# Self-Test: Designing a Minibinder Against FliT

The target is FliT, a flagellar protein from Propionivibrio sp.; proteins of this family are known as chaperones in flagellum assembly. Every structure and every outcome here is computed, each verdict on binding being a prediction from a modelled interface, not a measurement.

Target, FliT: MSLLEDYTSATELTHRMLEAARTQDWEELATVGSARDSLLVAPPETLPPMSARDSQQVARLIEEMLAFHDEIADHAGSWLEHTAKLLAAFDQSDSTASSMQASNPETK

Starting design, 63 residues: SLSAAVAAIRKARKIIAGVLLSEAKDYRILKKFKKKDDDDDDEEIEKEAKKLERKAKDVLKRL

The starting design is two helices joined by a loop. Helix 1 does most of the work. At its start, L2 and V6 rest on the target's F90, and I9 on T83 and L87. Further along, A12 and I16 meet W26 and W79, K11 pairs with E27, and D26 pairs with R36. Near its end, L30 and F33 fill a greasy patch around A59 and I62. Helix 2 adds V59, against L80.

Each change is made on the best design so far, called the reference.

## 1. L20V

Q: If we swap in the L20V variant, does the binder hold onto the target any differently?

A: Not really; the predicted binding is about the same, and the reference stays. L20, in helix 1, only grazes the target's A73, and the shorter V20 loses even that. Little was at stake here, which probably explains the small effect.

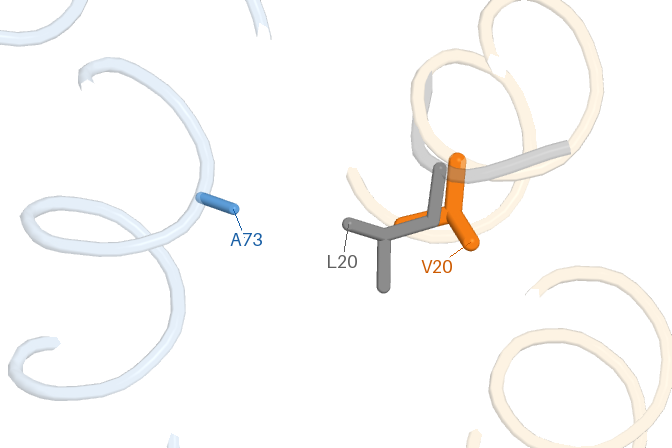
Close-up of L20V near the target's A73, with the old side chain in gray, the new one in orange and the target in blue. Dashes in these pictures mark polar contacts in a single prediction; the text goes by what most predictions agree on, which may be fewer bonds.

## 2. K11R

Q: Following K11R, how does the binder compare with the reference in its binding to the target?

A: It is predicted to bind better, and R11 is carried forward. K11, in helix 1, forms a salt bridge with the target's E27. R11 keeps that bridge and also packs against E27. Arginine's larger charged group likely offers more contact while preserving the charge match.

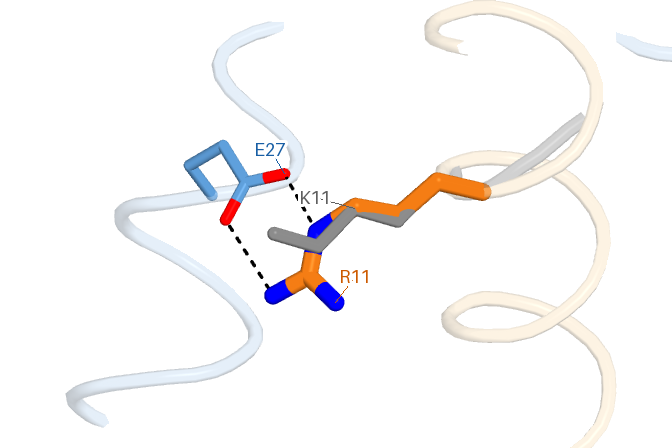
Close-up of K11R beside the target's E27.

## 3. K25R

Q: Should K25R be avoided?

A: Not necessarily; it is predicted to be neutral, and the reference stays. K25, in helix 1, has no steady contact with the target. R25 gains a hydrogen bond to the backbone of L40, in a target loop. That bond may be too exposed to water to add much.

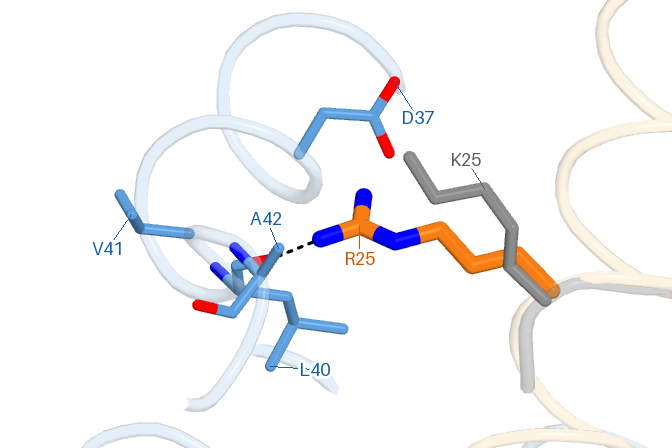
Close-up of K25R with the target's D37, L40, V41 and A42.

## 4. K55I

Q: Can I order K55I without worrying about losing binding?

A: No, predicted binding drops, so the reference stays. K55, in helix 2, makes no steady contact, and I55 manages only a faint touch on the target's L80. Elsewhere, R11 loses its packing on E27 and S22 its hydrogen bond to R36, while other contacts appear. The contacts don't clearly explain the drop.

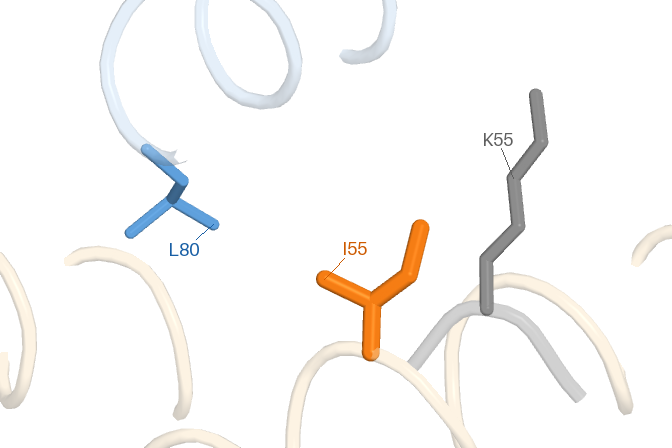
Close-up of K55I near the target's L80.

## 5. V19A + E44R

Q: True or false: the V19A + E44R variant binds the target less tightly than the reference does.

A: False; it is predicted to bind more tightly, and both changes are carried forward. V19, in helix 1, packs on the target's M17 and L29; the smaller A19 only brushes L29 and H69. Position 44, in helix 2, has no steady contact before or after. The local contacts don't explain the gain, and the pair can't be separated.

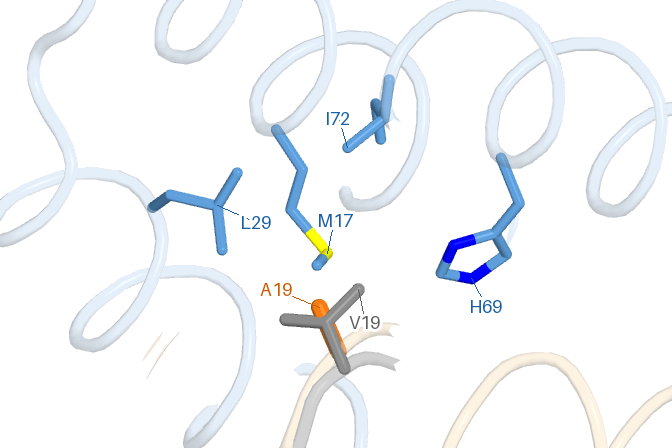
Close-up of V19A with the target's M17, L29, H69 and I72.

## 6. E23V

Q: If we swap in the E23V variant, does the binder hold onto the target any differently?

A: Yes, it is predicted to lose hold, and the reference stays. E23, in helix 1, packs on the target's H69 but sits near D70, a like charge. V23 keeps the packing and removes the repulsion, which sounds helpful. The contacts at this position therefore don't explain the loss, though some packing around W26, E27 and A30 also disappears.

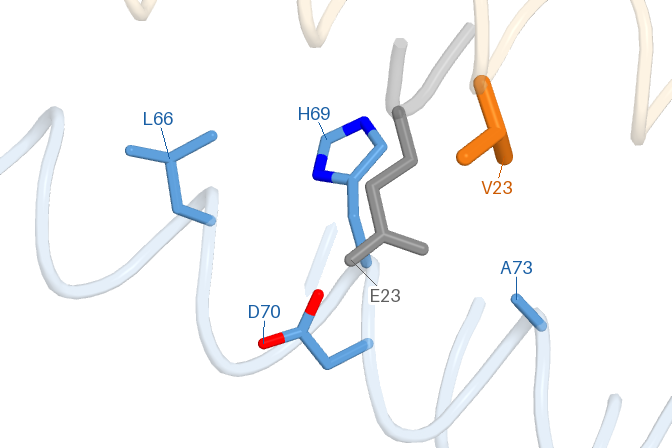
Close-up of E23V with the target's L66, H69, D70 and A73.

## 7. A12H + D26N

Q: Following A12H + D26N, how does the binder compare with the reference in its binding to the target?

A: It is predicted to bind worse, and the reference stays. In helix 1, H12 still packs on the target's W26 and W79, as A12 did. D26 has a salt bridge with R36, packing on L66 and a hydrogen bond to H69; N26 has only a hydrogen bond to D37. Losing both charge and packing at 26 may hurt, but the two changes came together.

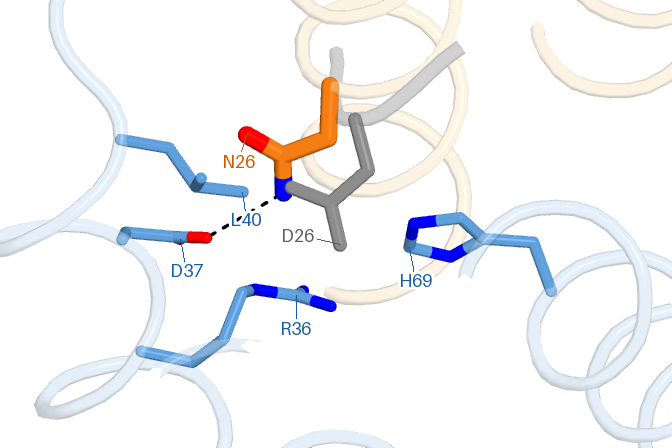
Close-up of D26N, the old binder laid onto the new pose, with the target's R36, D37, L40 and H69.

## 8. Y27F

Q: Should Y27F be avoided?

A: Yes, predicted binding falls by a large margin, and the reference stays. Y27, in helix 1, packs on the target's L66. F27 does too, and adds H69. Since the side chains differ only by a hydroxyl group, that group seems to matter, yet no contact of its own is seen in the reference. The reason stays open.

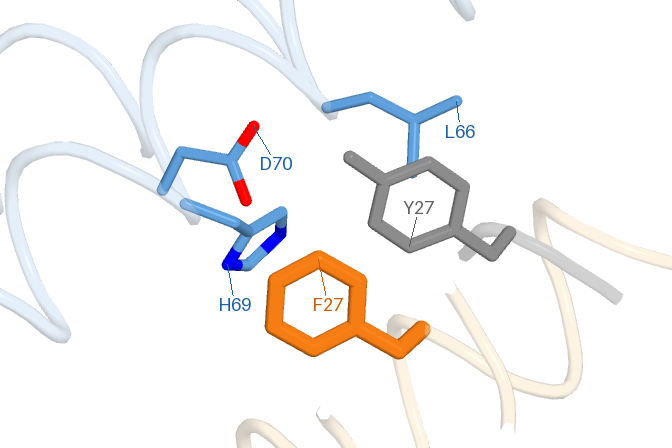
Close-up of Y27F with the target's L66, H69 and D70.

## 9. D26L

Q: Can I order D26L without worrying about losing binding?

A: Yes, binding is predicted to improve, and L26 is carried forward. D26 gives up its salt bridge with the target's R36 and its hydrogen bond to H69. In return, L26 packs on L40, M65 and L66. These neighbors are hydrophobic, so a greasy side chain probably suits them better than a charged one.

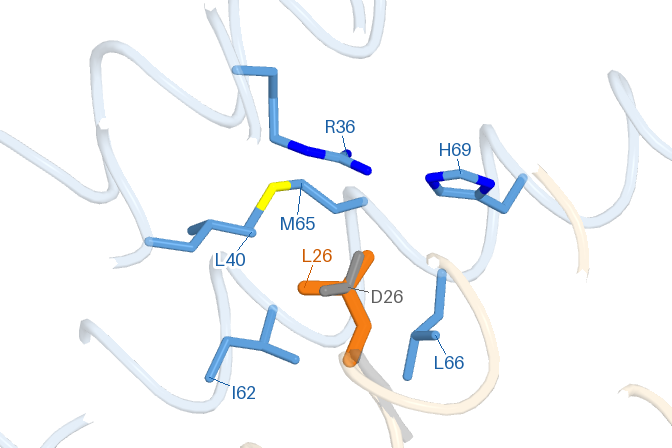
Close-up of D26L with the target's R36, L40, I62, M65, L66 and H69.

## 10. R13Y

Q: True or false: the R13Y variant binds the target less tightly than the reference does.

A: False; predicted binding is roughly equal, and the reference stays. R13, in helix 1, packs on the target's W79, L80 and A84 and hydrogen-bonds to T83 and the backbone of L80. Y13 keeps most of this, trading its packing on A84 for a hydrogen bond to that residue's backbone. Both side chains can pack and hydrogen-bond, which likely explains the tie.

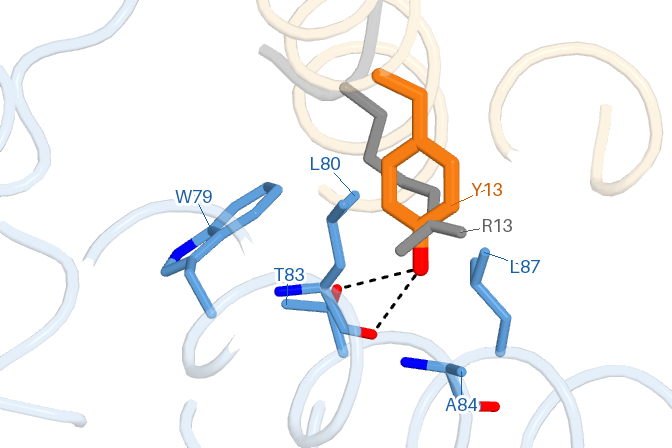
Close-up of R13Y with the target's W79, L80, T83, A84 and L87.

## 11. K25R

Q: If we swap in the K25R variant, now that L26 is in place, does the binder hold onto the target any differently?

A: Not really; it is predicted to match the reference, which stays. K25 still has no steady contact, while R25 hydrogen-bonds to the backbones of the target's D37 and L40. As before, the new bonds bring no visible gain, perhaps because water competes for them.

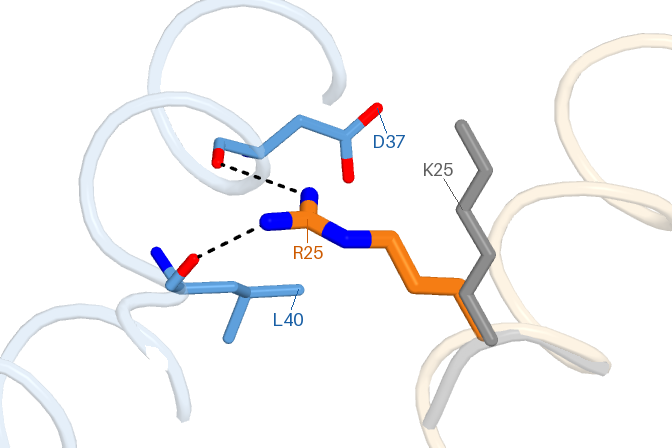
Close-up of K25R with the target's D37 and L40.

## 12. A12K

Q: Following A12K, how does the binder compare with the reference in its binding to the target?

A: It is predicted to bind comparably, and the reference stays. A12 packs on the target's W26 and W79, and K12 packs on the same pair. Lysine's long hydrocarbon portion can rest against aromatic rings, which may be why the added charge is tolerated.

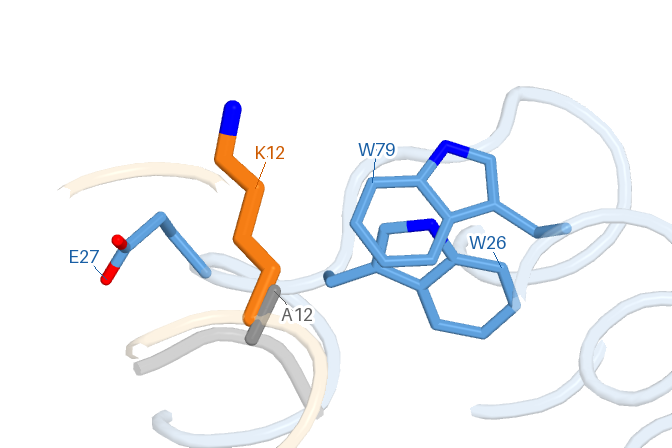
Close-up of A12K with the target's W26, E27 and W79.

## 13. E23R + Y27I

Q: Should E23R + Y27I be avoided?

A: Yes, predicted binding drops, and the reference stays. R23 swaps a like charge near the target's D70 for a salt bridge with it, and still packs on H69. I27 packs on L66, as Y27 did. The contacts alone look no poorer. Isoleucine lacks tyrosine's ring and hydroxyl, a possible cost, but the pair can't be untangled.

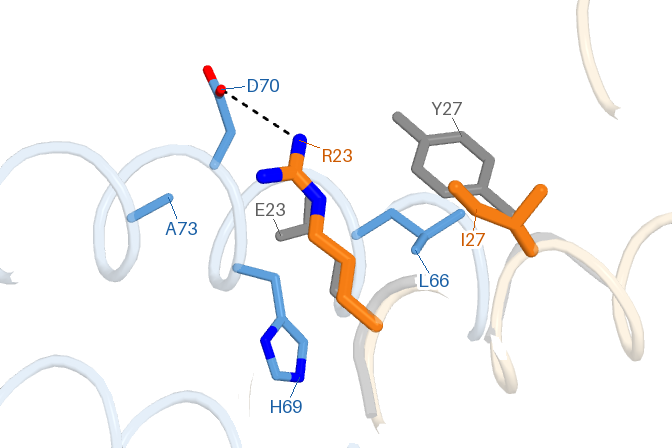
Close-up of E23R and Y27I with the target's L66, H69, D70 and A73.

## 14. L2Y

Q: Can I order L2Y without worrying about losing binding?

A: Yes, binding is predicted to hold steady, and the reference stays. L2, near the start of helix 1, packs on the target's F90, and so does Y2. An aromatic ring and a greasy chain can both pack on phenylalanine, which probably accounts for the tie.

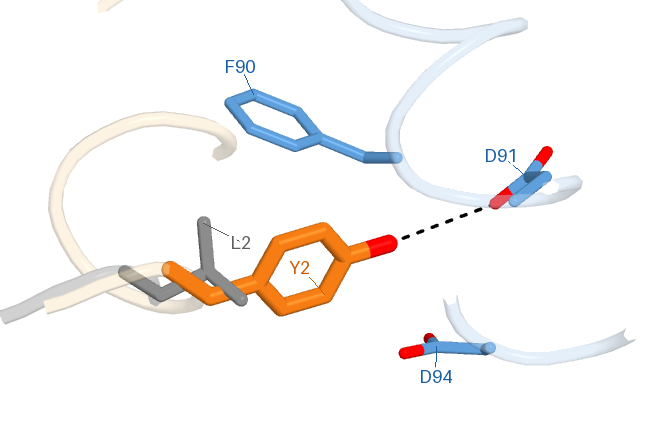
Close-up of L2Y with the target's F90, D91 and D94.

## 15. L26E

Q: True or false: the L26E variant binds the target less tightly than the reference does.

A: True; it is predicted to bind less tightly, and the reference stays. E26 regains a salt bridge with the target's R36 and a hydrogen bond to H69, and keeps packing on L66. It loses L40 and M65. A charged side chain is likely a poorer match for this greasy patch, in line with D26L.

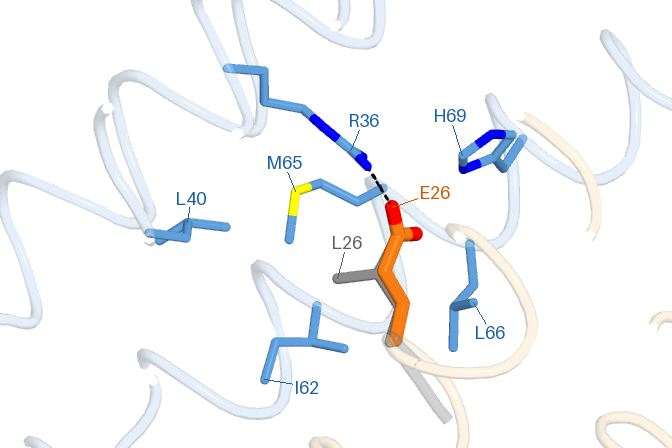
Close-up of L26E with the target's R36, L40, I62, M65, L66 and H69.

## 16. V6A + R13Y

Q: If we swap in the V6A + R13Y variant, does the binder hold onto the target any differently?

A: Not really; predicted binding is about the same, and the reference stays. V6, in helix 1, packs on the target's L87 and F90, while the smaller A6 keeps only F90. Y13 now packs on L87, and A5 reaches F90. These contacts may make up for the trimmed side chain.

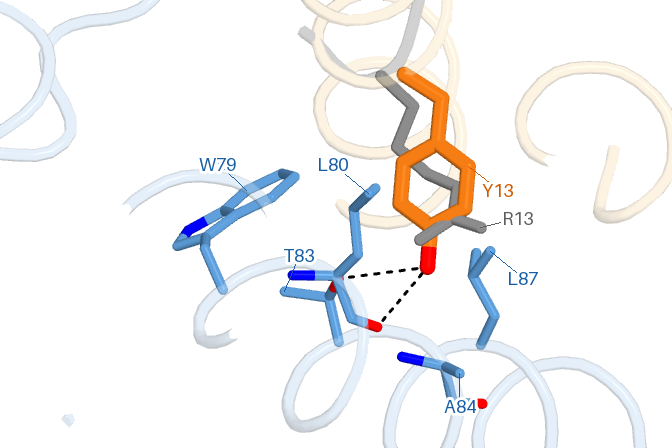
Close-up of R13Y with the target's W79, L80, T83, A84 and L87.

## 17. V59A

Q: Following V59A, how does the binder compare with the reference in its binding to the target?

A: It is predicted to bind far worse, and the reference stays. V59, in helix 2, packs on the target's L80. A59 still does, but has less greasy surface to offer, a likely part of the cost. I29 also loses its packing on Y7. The size of the fall is more than these contacts explain.

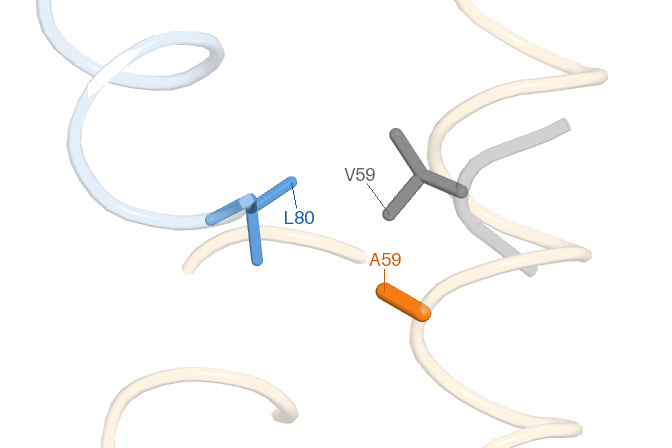
Close-up of V59A with the target's L80.

## 18. R13Y + K25R

Q: Should R13Y + K25R be avoided?

A: Not necessarily; the pair is predicted to be neutral, and the reference stays. Y13 keeps packing on the target's W79 and L80 and hydrogen-bonding to T83 and the backbone of L80. R25 packs on L40 and hydrogen-bonds to its backbone. Each change was neutral alone, and nothing suggests that they help each other.

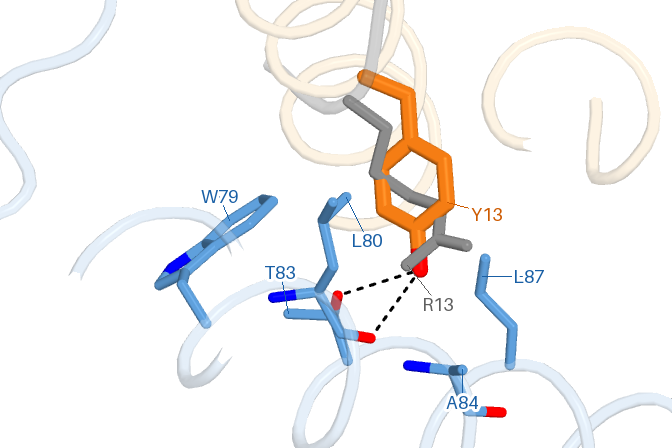
Close-up of R13Y with the target's W79, L80, T83, A84 and L87.

## The best design

The overall best is the design carrying K11R, V19A, E44R and D26L, predicted to bind far better than the starting design.

Best design: SLSAAVAAIRRARKIIAGALLSEAKLYRILKKFKKKDDDDDDERIEKEAKKLERKAKDVLKRL

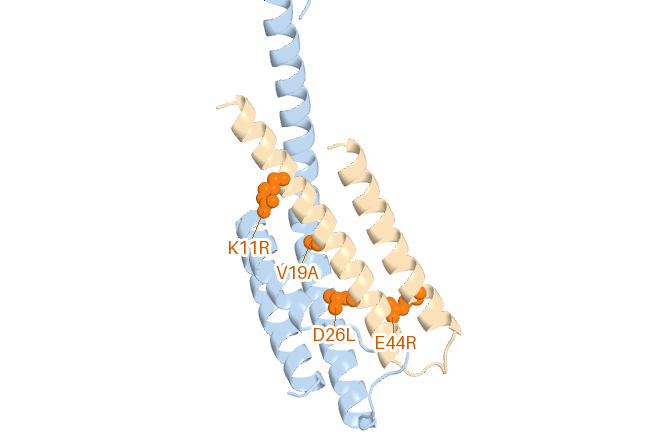
The whole complex, with the target in pale blue, the binder in pale orange and the side chains that differ from the start as orange spheres.

## What this target wants from a binder

The predictions favor a mostly greasy helix 1 with a few well-placed polar groups. At its start, positions 2 and 6 face the target's F90; leucine or tyrosine serves at 2, and alanine seems tolerated at 6, though it was tried only alongside R13Y. Position 11 favors arginine over lysine opposite E27. Position 12, against W26 and W79, accepts alanine or lysine, and position 13 accepts arginine or tyrosine.

Position 26 gives the clearest lesson: leucine is favored over aspartate or glutamate beside L40, M65 and L66, even at the cost of a salt bridge with R36. Next to it, keep Y27, since even phenylalanine is predicted to cost a lot. Keep E23 as well: valine looks worse, and arginine was tried only with Y27I. In helix 2, keep V59 rather than trimming it to alanine, and avoid isoleucine at 55.

Some questions stay open. V19A and E44R helped as a pair, so neither can claim the gain. L30 and F33 fill the patch around A59 and I62 but were never varied, so their importance is inferred from contacts alone. And new hydrogen bonds, as with K25R, don't guarantee better predicted binding.